Minibinder mutations against fumarate hydratase

The starting design is a 90-residue minibinder, modelled with its third and fourth helices lying against a helical surface of fumarate hydratase.

Target sequence: MALLRGNLLRAAPRSALRPLSTRTETDSFGPLEVPSESYYGAQTARSLMNFPIGDESARMPLPIVWAFGVLKKCAAVYNKAQGKLAPEVADAIAAAAGEVASGDLDGHFPLVIYQTGSGTQTNMNVNEVVANRAIELLGGVVGSKDPVHPNDHCNMGQSSNDSFPTAMHIAAASELSGRLLPALAHLRSALEAKAVEFDHVIKIGRTHCMDLCGNQIFNPTSM

Starting binder sequence: MTDEEIAAYRERGYNVVEVSAPSAEALAEYVDLAIVDEDGNHYVAVPDGDDSPYFYVALSYFAAADQSDDGDAEEKREMARIVLEEYLDR

A model of the two together, with the target as the first chain:
Amino acid sequence: MALLRGNLLRAAPRSALRPLSTRTETDSFGPLEVPSESYYGAQTARSLMNFPIGDESARMPLPIVWAFGVLKKCAAVYNKAQGKLAPEVADAIAAAAGEVASGDLDGHFPLVIYQTGSGTQTNMNVNEVVANRAIELLGGVVGSKDPVHPNDHCNMGQSSNDSFPTAMHIAAASELSGRLLPALAHLRSALEAKAVEFDHVIKIGRTHCMDLCGNQIFNPTSM
Amino acid sequence: MTDEEIAAYRERGYNVVEVSAPSAEALAEYVDLAIVDEDGNHYVAVPDGDDSPYFYVALSYFAAADQSDDGDAEEKREMARIVLEEYLDR
Repeated sequence: MALLRGNLLRAAPRSALRPLSTRTETDSFGPLEVPSESYYGAQTARSLMNFPIGDESARMPLPIVWAFGVLKKCAAVYNKAQGKLAPEVADAIAAAAGEVASGDLDGHFPLVIYQTGSGTQTNMNVNEVVANRAIELLGGVVGSKDPVHPNDHCNMGQSSNDSFPTAMHIAAASELSGRLLPALAHLRSALEAKAVEFDHVIKIGRTHCMDLCGNQIFNPTSM
Repeated sequence: MTDEEIAAYRERGYNVVEVSAPSAEALAEYVDLAIVDEDGNHYVAVPDGDDSPYFYVALSYFAAADQSDDGDAEEKREMARIVLEEYLDR
């Protein structure tokens, strides 16, 4: 009998068979179970219940999330310099928000863009992720809101009305700057290929096909 | 600045962004290239491949400061400077 073989060959159940683990978090509507592996909390979990996720294409675009990371990081640095946050709390918030900005925490942002109040809910989602990650960095209990609170610390001095429009502007500017020239080059290449294809069928000048979108799309002064 | 000049900078790995004169002055210590064309328009070249959220967040705060007629313009400029300093320390 290969007792050693029997026990070792019966490795722990595959992840699909292990129990889903949760923690309890509380918001103004009471306690709610959230996935233990997530950094989002009760407010984000309730938003998910109201707008079930089923379409990944509808999720909040990651450039918006990354811009929120930068905003939260620099707000923590500012609040530390103003004496409004204890240095160790501010440093943990800045580190956690820096991870959001770098894309390290992308999986913790499940909300969709079609939700009523999606900007406010996205701001709360970011606050919860940053707070819980900062708690973990400080050796606290994730979900406890101690020593880092998503509203009192991560959102200190911020209005969601200011944060979301700023993040949308930044994401749009980043996407258009990084995408405009490649998209124009791609369009030009497609039009040139169509002109070659048409030479054996129809003699049509390319000028009427070359009415591109305007060359001015960004206005950095618009915000 | 001409489309050819912009394209040349982009081939060298820059994004060229038009900014206000005050913003160009504040950014001068943080960017590789700050340009004033013959018409007096100011541009900065943002390094391609750097974490673009930091530069674009800073540019957004500077732009918001330029549009502000109330008392928060200096706070927005201070936020932009903090963003740029955190970029350097990242």

On binder helix 3, Tyr54, Tyr56, Val57, Ser60 and Tyr61 cover a patch formed by target Val70, Leu71, Lys73, Ile170 and Ser174. On helix 4, Glu78, Met79, Ile82 and Val83 gather around target Val70, Cys74, Val77 and Tyr78, while Glu86 makes a salt bridge with target Lys73. Arg10, on helix 1, rests against target Leu181.

All structures and changes in binding described here are computed, not measured. Each mutant is made from the baseline, the best design up to that point, and compared with it. All mutations are in the binder.

Mutant 1. As a result of Y56E, predicted affinity decreases. Tyr56 lies against target Ile170 and Ser174, whereas glutamate only grazes Ile170 and Ala173. The binder shifts, and its Ser60 also leaves Ile170. A charged side chain is probably a poor substitute for a ring on this partly nonpolar surface.

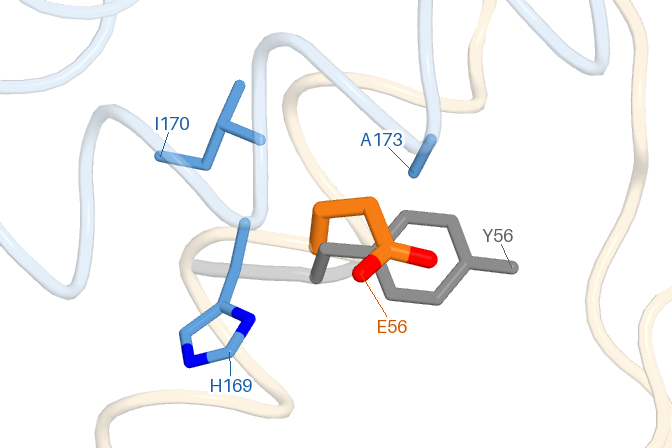
Y56E near target His169, Ile170 and Ala173, with the old binder overlaid on the new pose, the old side chain gray, the new one orange and target residues blue. These views use one predicted model apiece and draw its polar contacts as dashes; the discussion ignores those that don't recur across predictions.

Mutant 2. The R10Y variant is predicted to bind about as tightly as the baseline. Arginine's contact with target Leu181 gives way to a glancing one between tyrosine and Ala185. As the binder shifts, Tyr56 loses target Ser174 and Ser60 loses target Ile170. These contacts seem to matter little here, and the starting design stays the baseline.

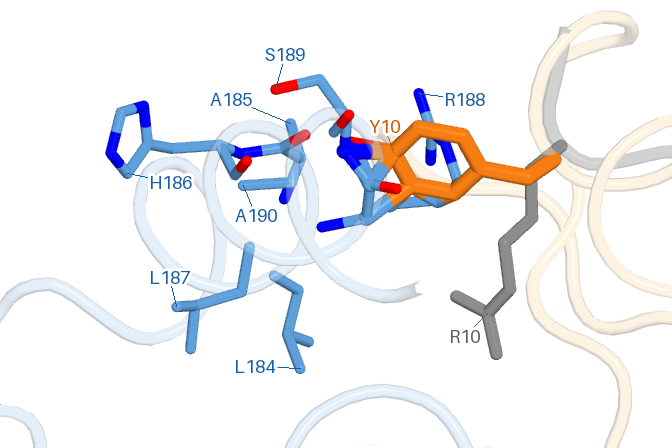
R10Y beside target Leu184 to Ala190, with the old binder overlaid on the new pose.

Mutant 3. With V83F in place, predicted binding falls. Val83, on helix 4, sits against target Val70 and Cys74. Phenylalanine keeps only Cys74, and the binder adopts a different pose, suggesting that the ring is too bulky for the space between the helices.

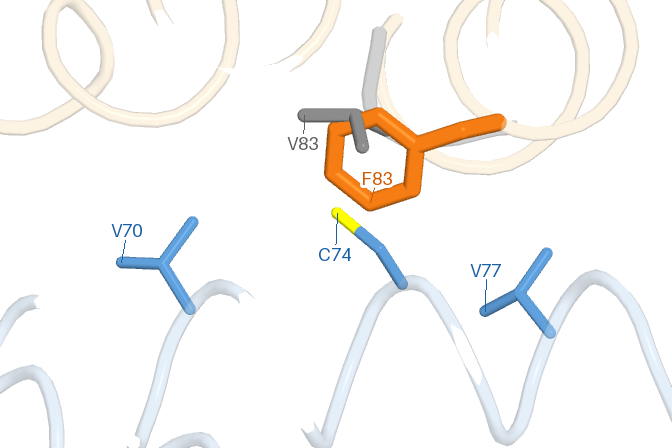
V83F with target Val70, Cys74 and Val77.

Mutant 4. The Y54R mutation severely compromises predicted affinity. Tyr54 lies on target Val70 and Lys73 and hydrogen-bonds to the lysine. The mutant cannot be placed reliably on the target, so its contacts are unknown. Losing the ring and bringing a positive charge near Lys73 are both plausible causes.

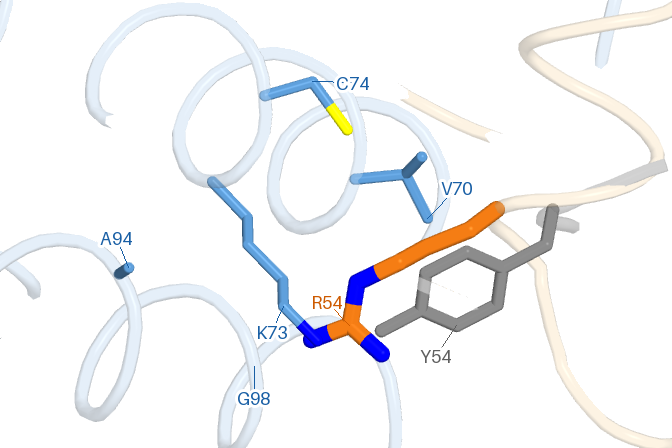
Y54R overlaid on the earlier pose, near target Val70, Lys73 and Cys74.

Mutant 5. Y61R falls far short of the baseline in predicted binding. Tyr61, further along helix 3, rests on target Leu71, and with arginine there no dependable pose emerges. The ring may be needed to cover the leucine or to support the binder's own fold.

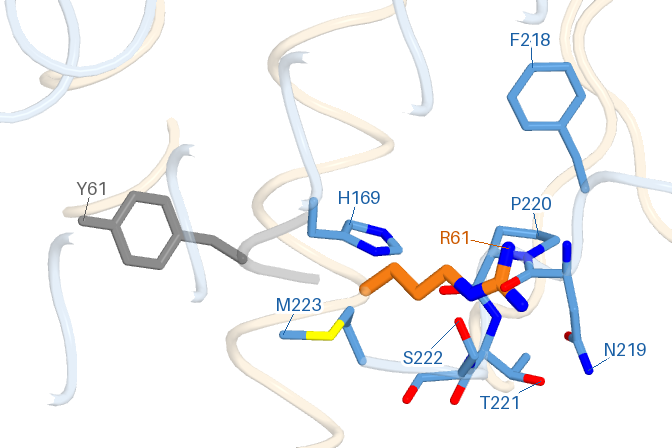
Y61R overlaid on the earlier pose, with target His169 and Phe218 to Met223.

Mutant 6. After S60D, predicted affinity holds. Serine touches target Ile170, while aspartate just brushes Thr166. The binder shifts enough for its Pro53 to settle on target Val70, which may offset the loss. The mutation is not kept.

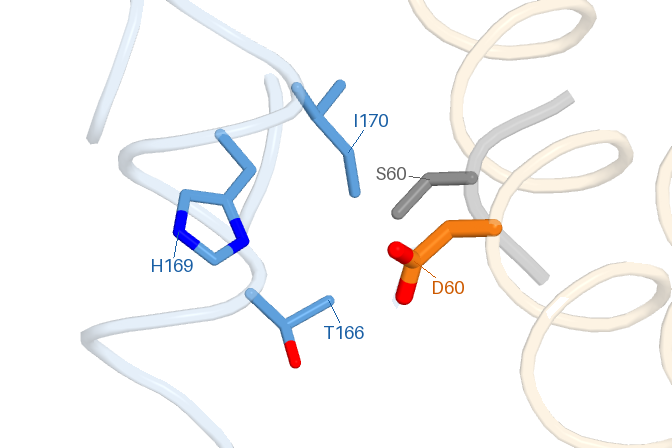
S60D with target Thr166, His169 and Ile170.

Mutant 7. The P53V variant is expected to bind about as well as the baseline. Pro53, on helix 3, only skims target Trp66, Val70 and Ile170. In a shifted pose, valine makes firmer contact with Ala67 and Val70. Although it suits these nonpolar neighbours, the added contact brings no clear gain, and proline stays.

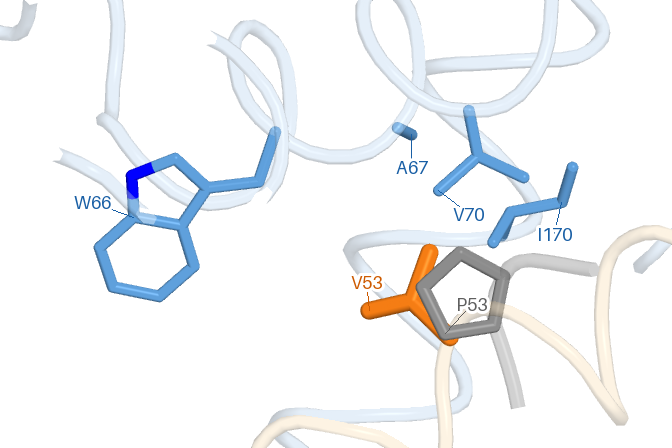
P53V with target Trp66, Ala67, Val70 and Ile170.

Mutant 8. With A63K and V83L in place, computed binding falls. Neither alanine nor lysine at position 63 has a lasting target contact. Leu83 keeps target Cys74 but loses Val70, and the pose changes, as it does with phenylalanine. This again hints at limited room around position 83, though the lysine may contribute.

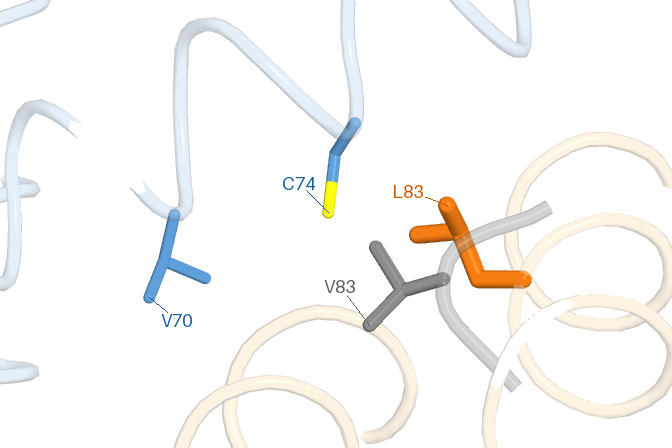
V83L with target Val70 and Cys74.

Mutant 9. The P53L mutation boosts predicted affinity. Where proline makes only glancing contacts, leucine nestles against target Trp66, Ala67 and Ser174. It is longer than valine and appears to span the gap between two target helices. In the shifted pose, binder Tyr56 hydrogen-bonds to target Ser177, and binder Glu75 to target Tyr78. This mutant becomes the baseline.

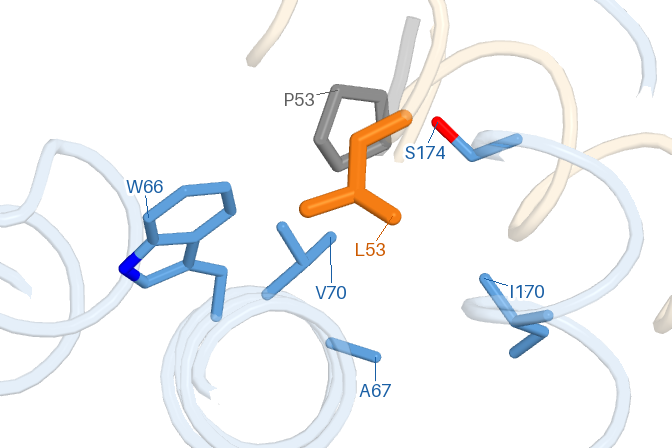
P53L with target Trp66, Ala67, Val70, Ile170 and Ser174.

Mutant 10. Y56M roughly matches the baseline in predicted binding. Tyr56 now lies along target Ala173, Ser174 and Ser177, but methionine only grazes Ile170 and Ala173 and gives up the hydrogen bond. The binder shifts, losing the contacts of Arg10 with target Leu181 and Asn15 with target Ser177, as well as the bond from Glu75 to target Tyr78. The contacts do not explain why so much loss is tolerated. Tyr56 is retained.

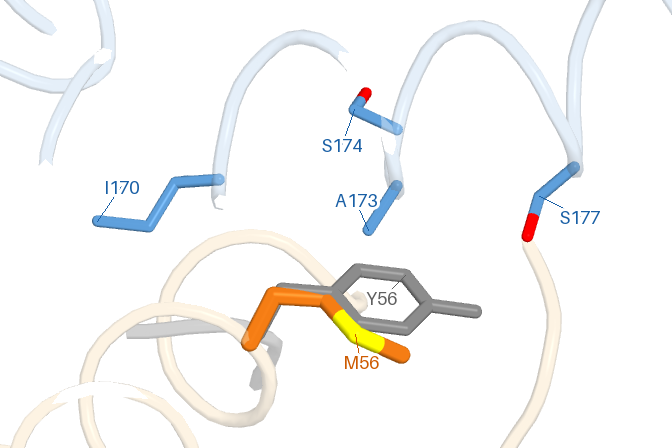
Y56M with target Ile170, Ala173, Ser174 and Ser177.

Mutant 11. As a result of L53V and Y56L, predicted affinity decreases. Val53 keeps target Trp66 and Ala67 but no longer reaches Ser174. Leu56 holds only Ala173, with no hydrogen bond to Ser177, and binder Glu75 loses its bond to target Tyr78 as the pose shifts. Shortening residue 53 may undo the earlier gain, but the two effects cannot be separated.

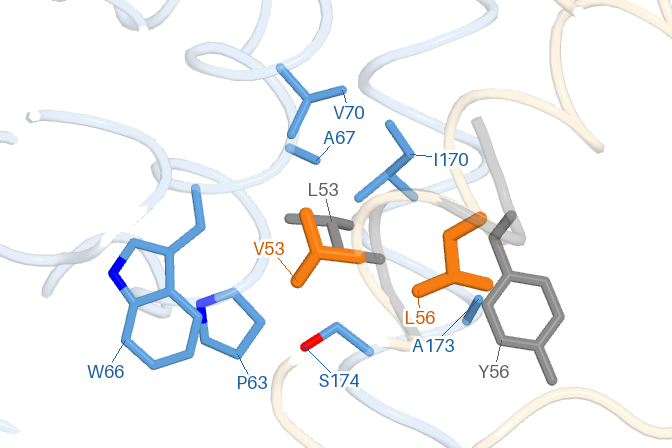
L53V and Y56L with target Trp66, Ala67, Val70, Ile170, Ala173 and Ser174.

Mutant 12. The E85R variant is predicted to bind about as tightly as the baseline. Position 85 is on helix 4, but neither side chain engages the target consistently. This probably explains why reversing the charge matters little, despite a shift in pose. The mutation is not kept.

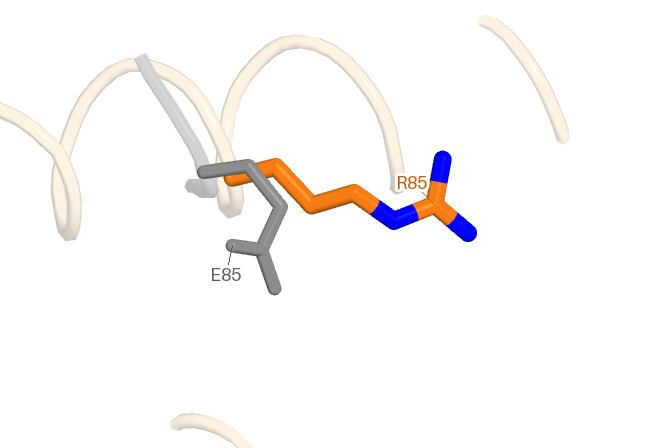
E85R, with no target residue close enough to draw.

Mutant 13. With S52A and I82Y in place, predicted binding falls sharply. Alanine gives up serine's faint contact with target Ser174. Ile82 fits against target Cys74, Val77 and Tyr78, whereas tyrosine leaves Cys74 and reaches Ala81. The shifted binder also loses the contacts of Leu53 with target Ala67 and Arg10 with target Leu181, and the Glu75 hydrogen bond. Crowding by the ring is a reasonable guess, but neither mutation is tested alone.

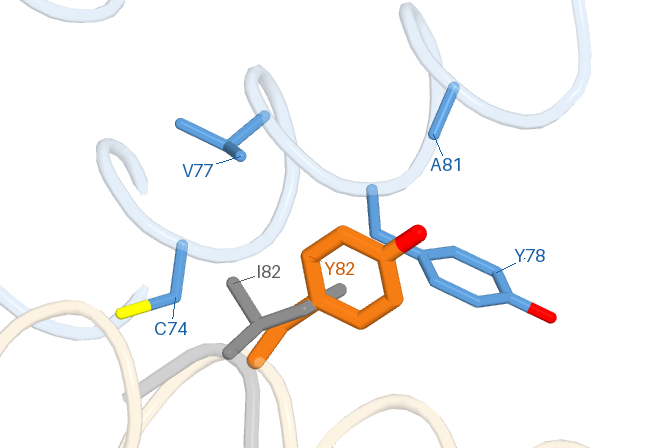
I82Y with target Cys74, Val77, Tyr78 and Ala81.

Mutant 14. Together, S52R and S60Y boost predicted affinity. Ser52 hardly reaches target Ser174, but arginine hydrogen-bonds to both its side chain and its backbone and forms a salt bridge with Glu175. Tyr60 keeps serine's contact with target Ile170 and extends to Thr166, adding a hydrogen bond there.

The accompanying shift separates binder Arg10 from target Leu181 and binder Glu86 from target Cys74, breaks the Glu75 hydrogen bond, and brings binder Arg90 near the like-charged target Lys73. The longer reach of the new side chains seems to outweigh these changes, though this mutant cannot divide the credit. Both mutations enter the baseline.

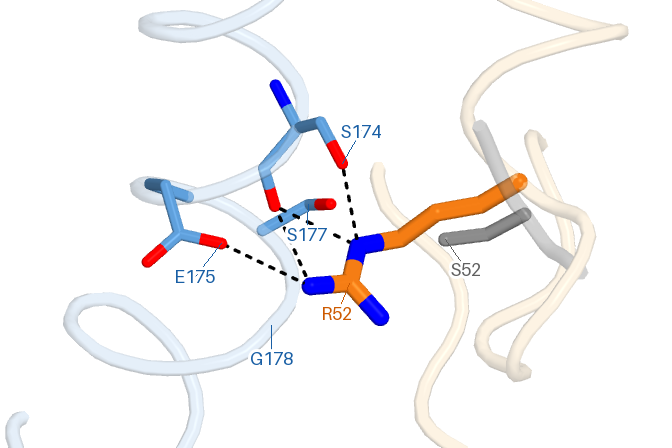
S52R with target Ser174, Glu175, Ser177 and Gly178.

Mutant 15. The pair N15Y and M79L underperforms the baseline in predicted binding. On strand 1, Tyr15 preserves asparagine's contact with target Ser177 and adds a hydrogen bond to its backbone. On helix 4, Met79 touches target Cys74 and Tyr78, but leucine reaches only Tyr78 in the shifted pose. Losing Cys74 may cost more than the new bond returns, although either mutation could be responsible.

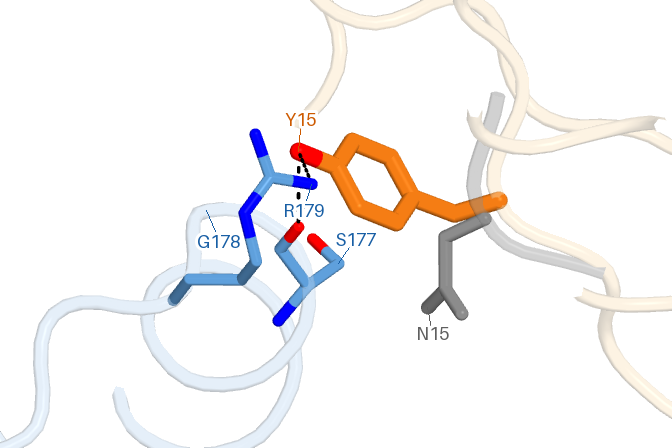
N15Y near target Ser177, Gly178 and Arg179, with the old binder overlaid on the new pose.

Mutant 16. As a result of Y60M, predicted affinity decreases steeply. Methionine still lies on target Thr166 and Ile170 and adds His169, and binder Glu75 regains its bond to target Tyr78. Missing are the aromatic ring and the hydrogen bond to Thr166. Tyr60 therefore appears important in this baseline, and nonpolar contact from methionine does not replace it.

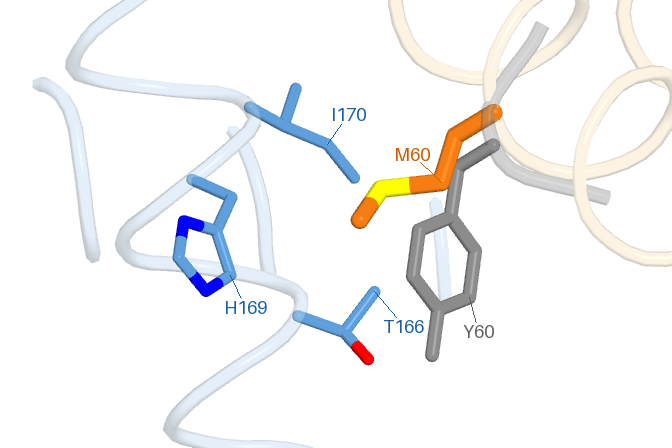
Y60M with target Thr166, His169 and Ile170.

Mutant 17. The D48N variant is predicted to bind more tightly than the baseline. Asp48, in a loop, only grazes target Gly178, while asparagine settles against it, and binder Arg10 gains a contact with target Pro182. A neutral amide may be easier than a carboxylate to bring close to this part of the helix. The mutation is kept.

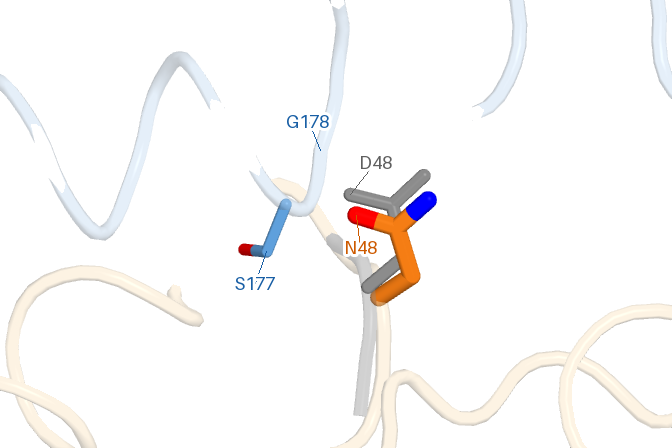
D48N with target Ser177 and Gly178.

The best design overall is mutant 17, which carries D48N, S52R, P53L and S60Y. It has a confidently modelled interface and is predicted to bind far better than the starting design.

Final binder sequence: MTDEEIAAYRERGYNVVEVSAPSAEALAEYVDLAIVDEDGNHYVAVPNGDDRLYFYVALYYFAAADQSDDGDAEEKREMARIVLEEYLDR

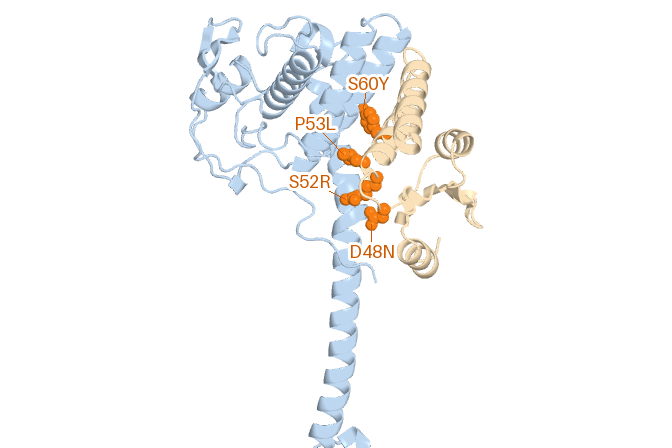
The final complex, with the target pale blue, the binder pale orange and the side chains that differ from the start as orange spheres.

For this target, the predictions favor a nonpolar centre bordered by polar contacts, carried mainly by binder helices 3 and 4. On helix 3, they favor leucine at 53 reaching from target Trp66 to Ser174, the tyrosines at 54 and 61 over target Val70 and Leu71, and tyrosine at 60 hydrogen-bonded to target Thr166. Val57 sits in the middle of this patch but is never varied. Position 56 accepts tyrosine or methionine. At the edge, the preferred design has neutral Asn48 against target Gly178 and Arg52 paired with target Glu175, although the arginine's separate contribution is untested.

On helix 4, the predictions favor keeping Met79, Ile82 and a compact Val83 around target Cys74, with the evidence for 79 and 82 coming only from double mutants. Glu86 retains its salt bridge to target Lys73, and position 85 tolerates either charge. The changes to avoid, by these predictions, are arginine at 54 or 61, glutamate at 56, methionine in place of Tyr60, and added bulk at 83 and possibly 82.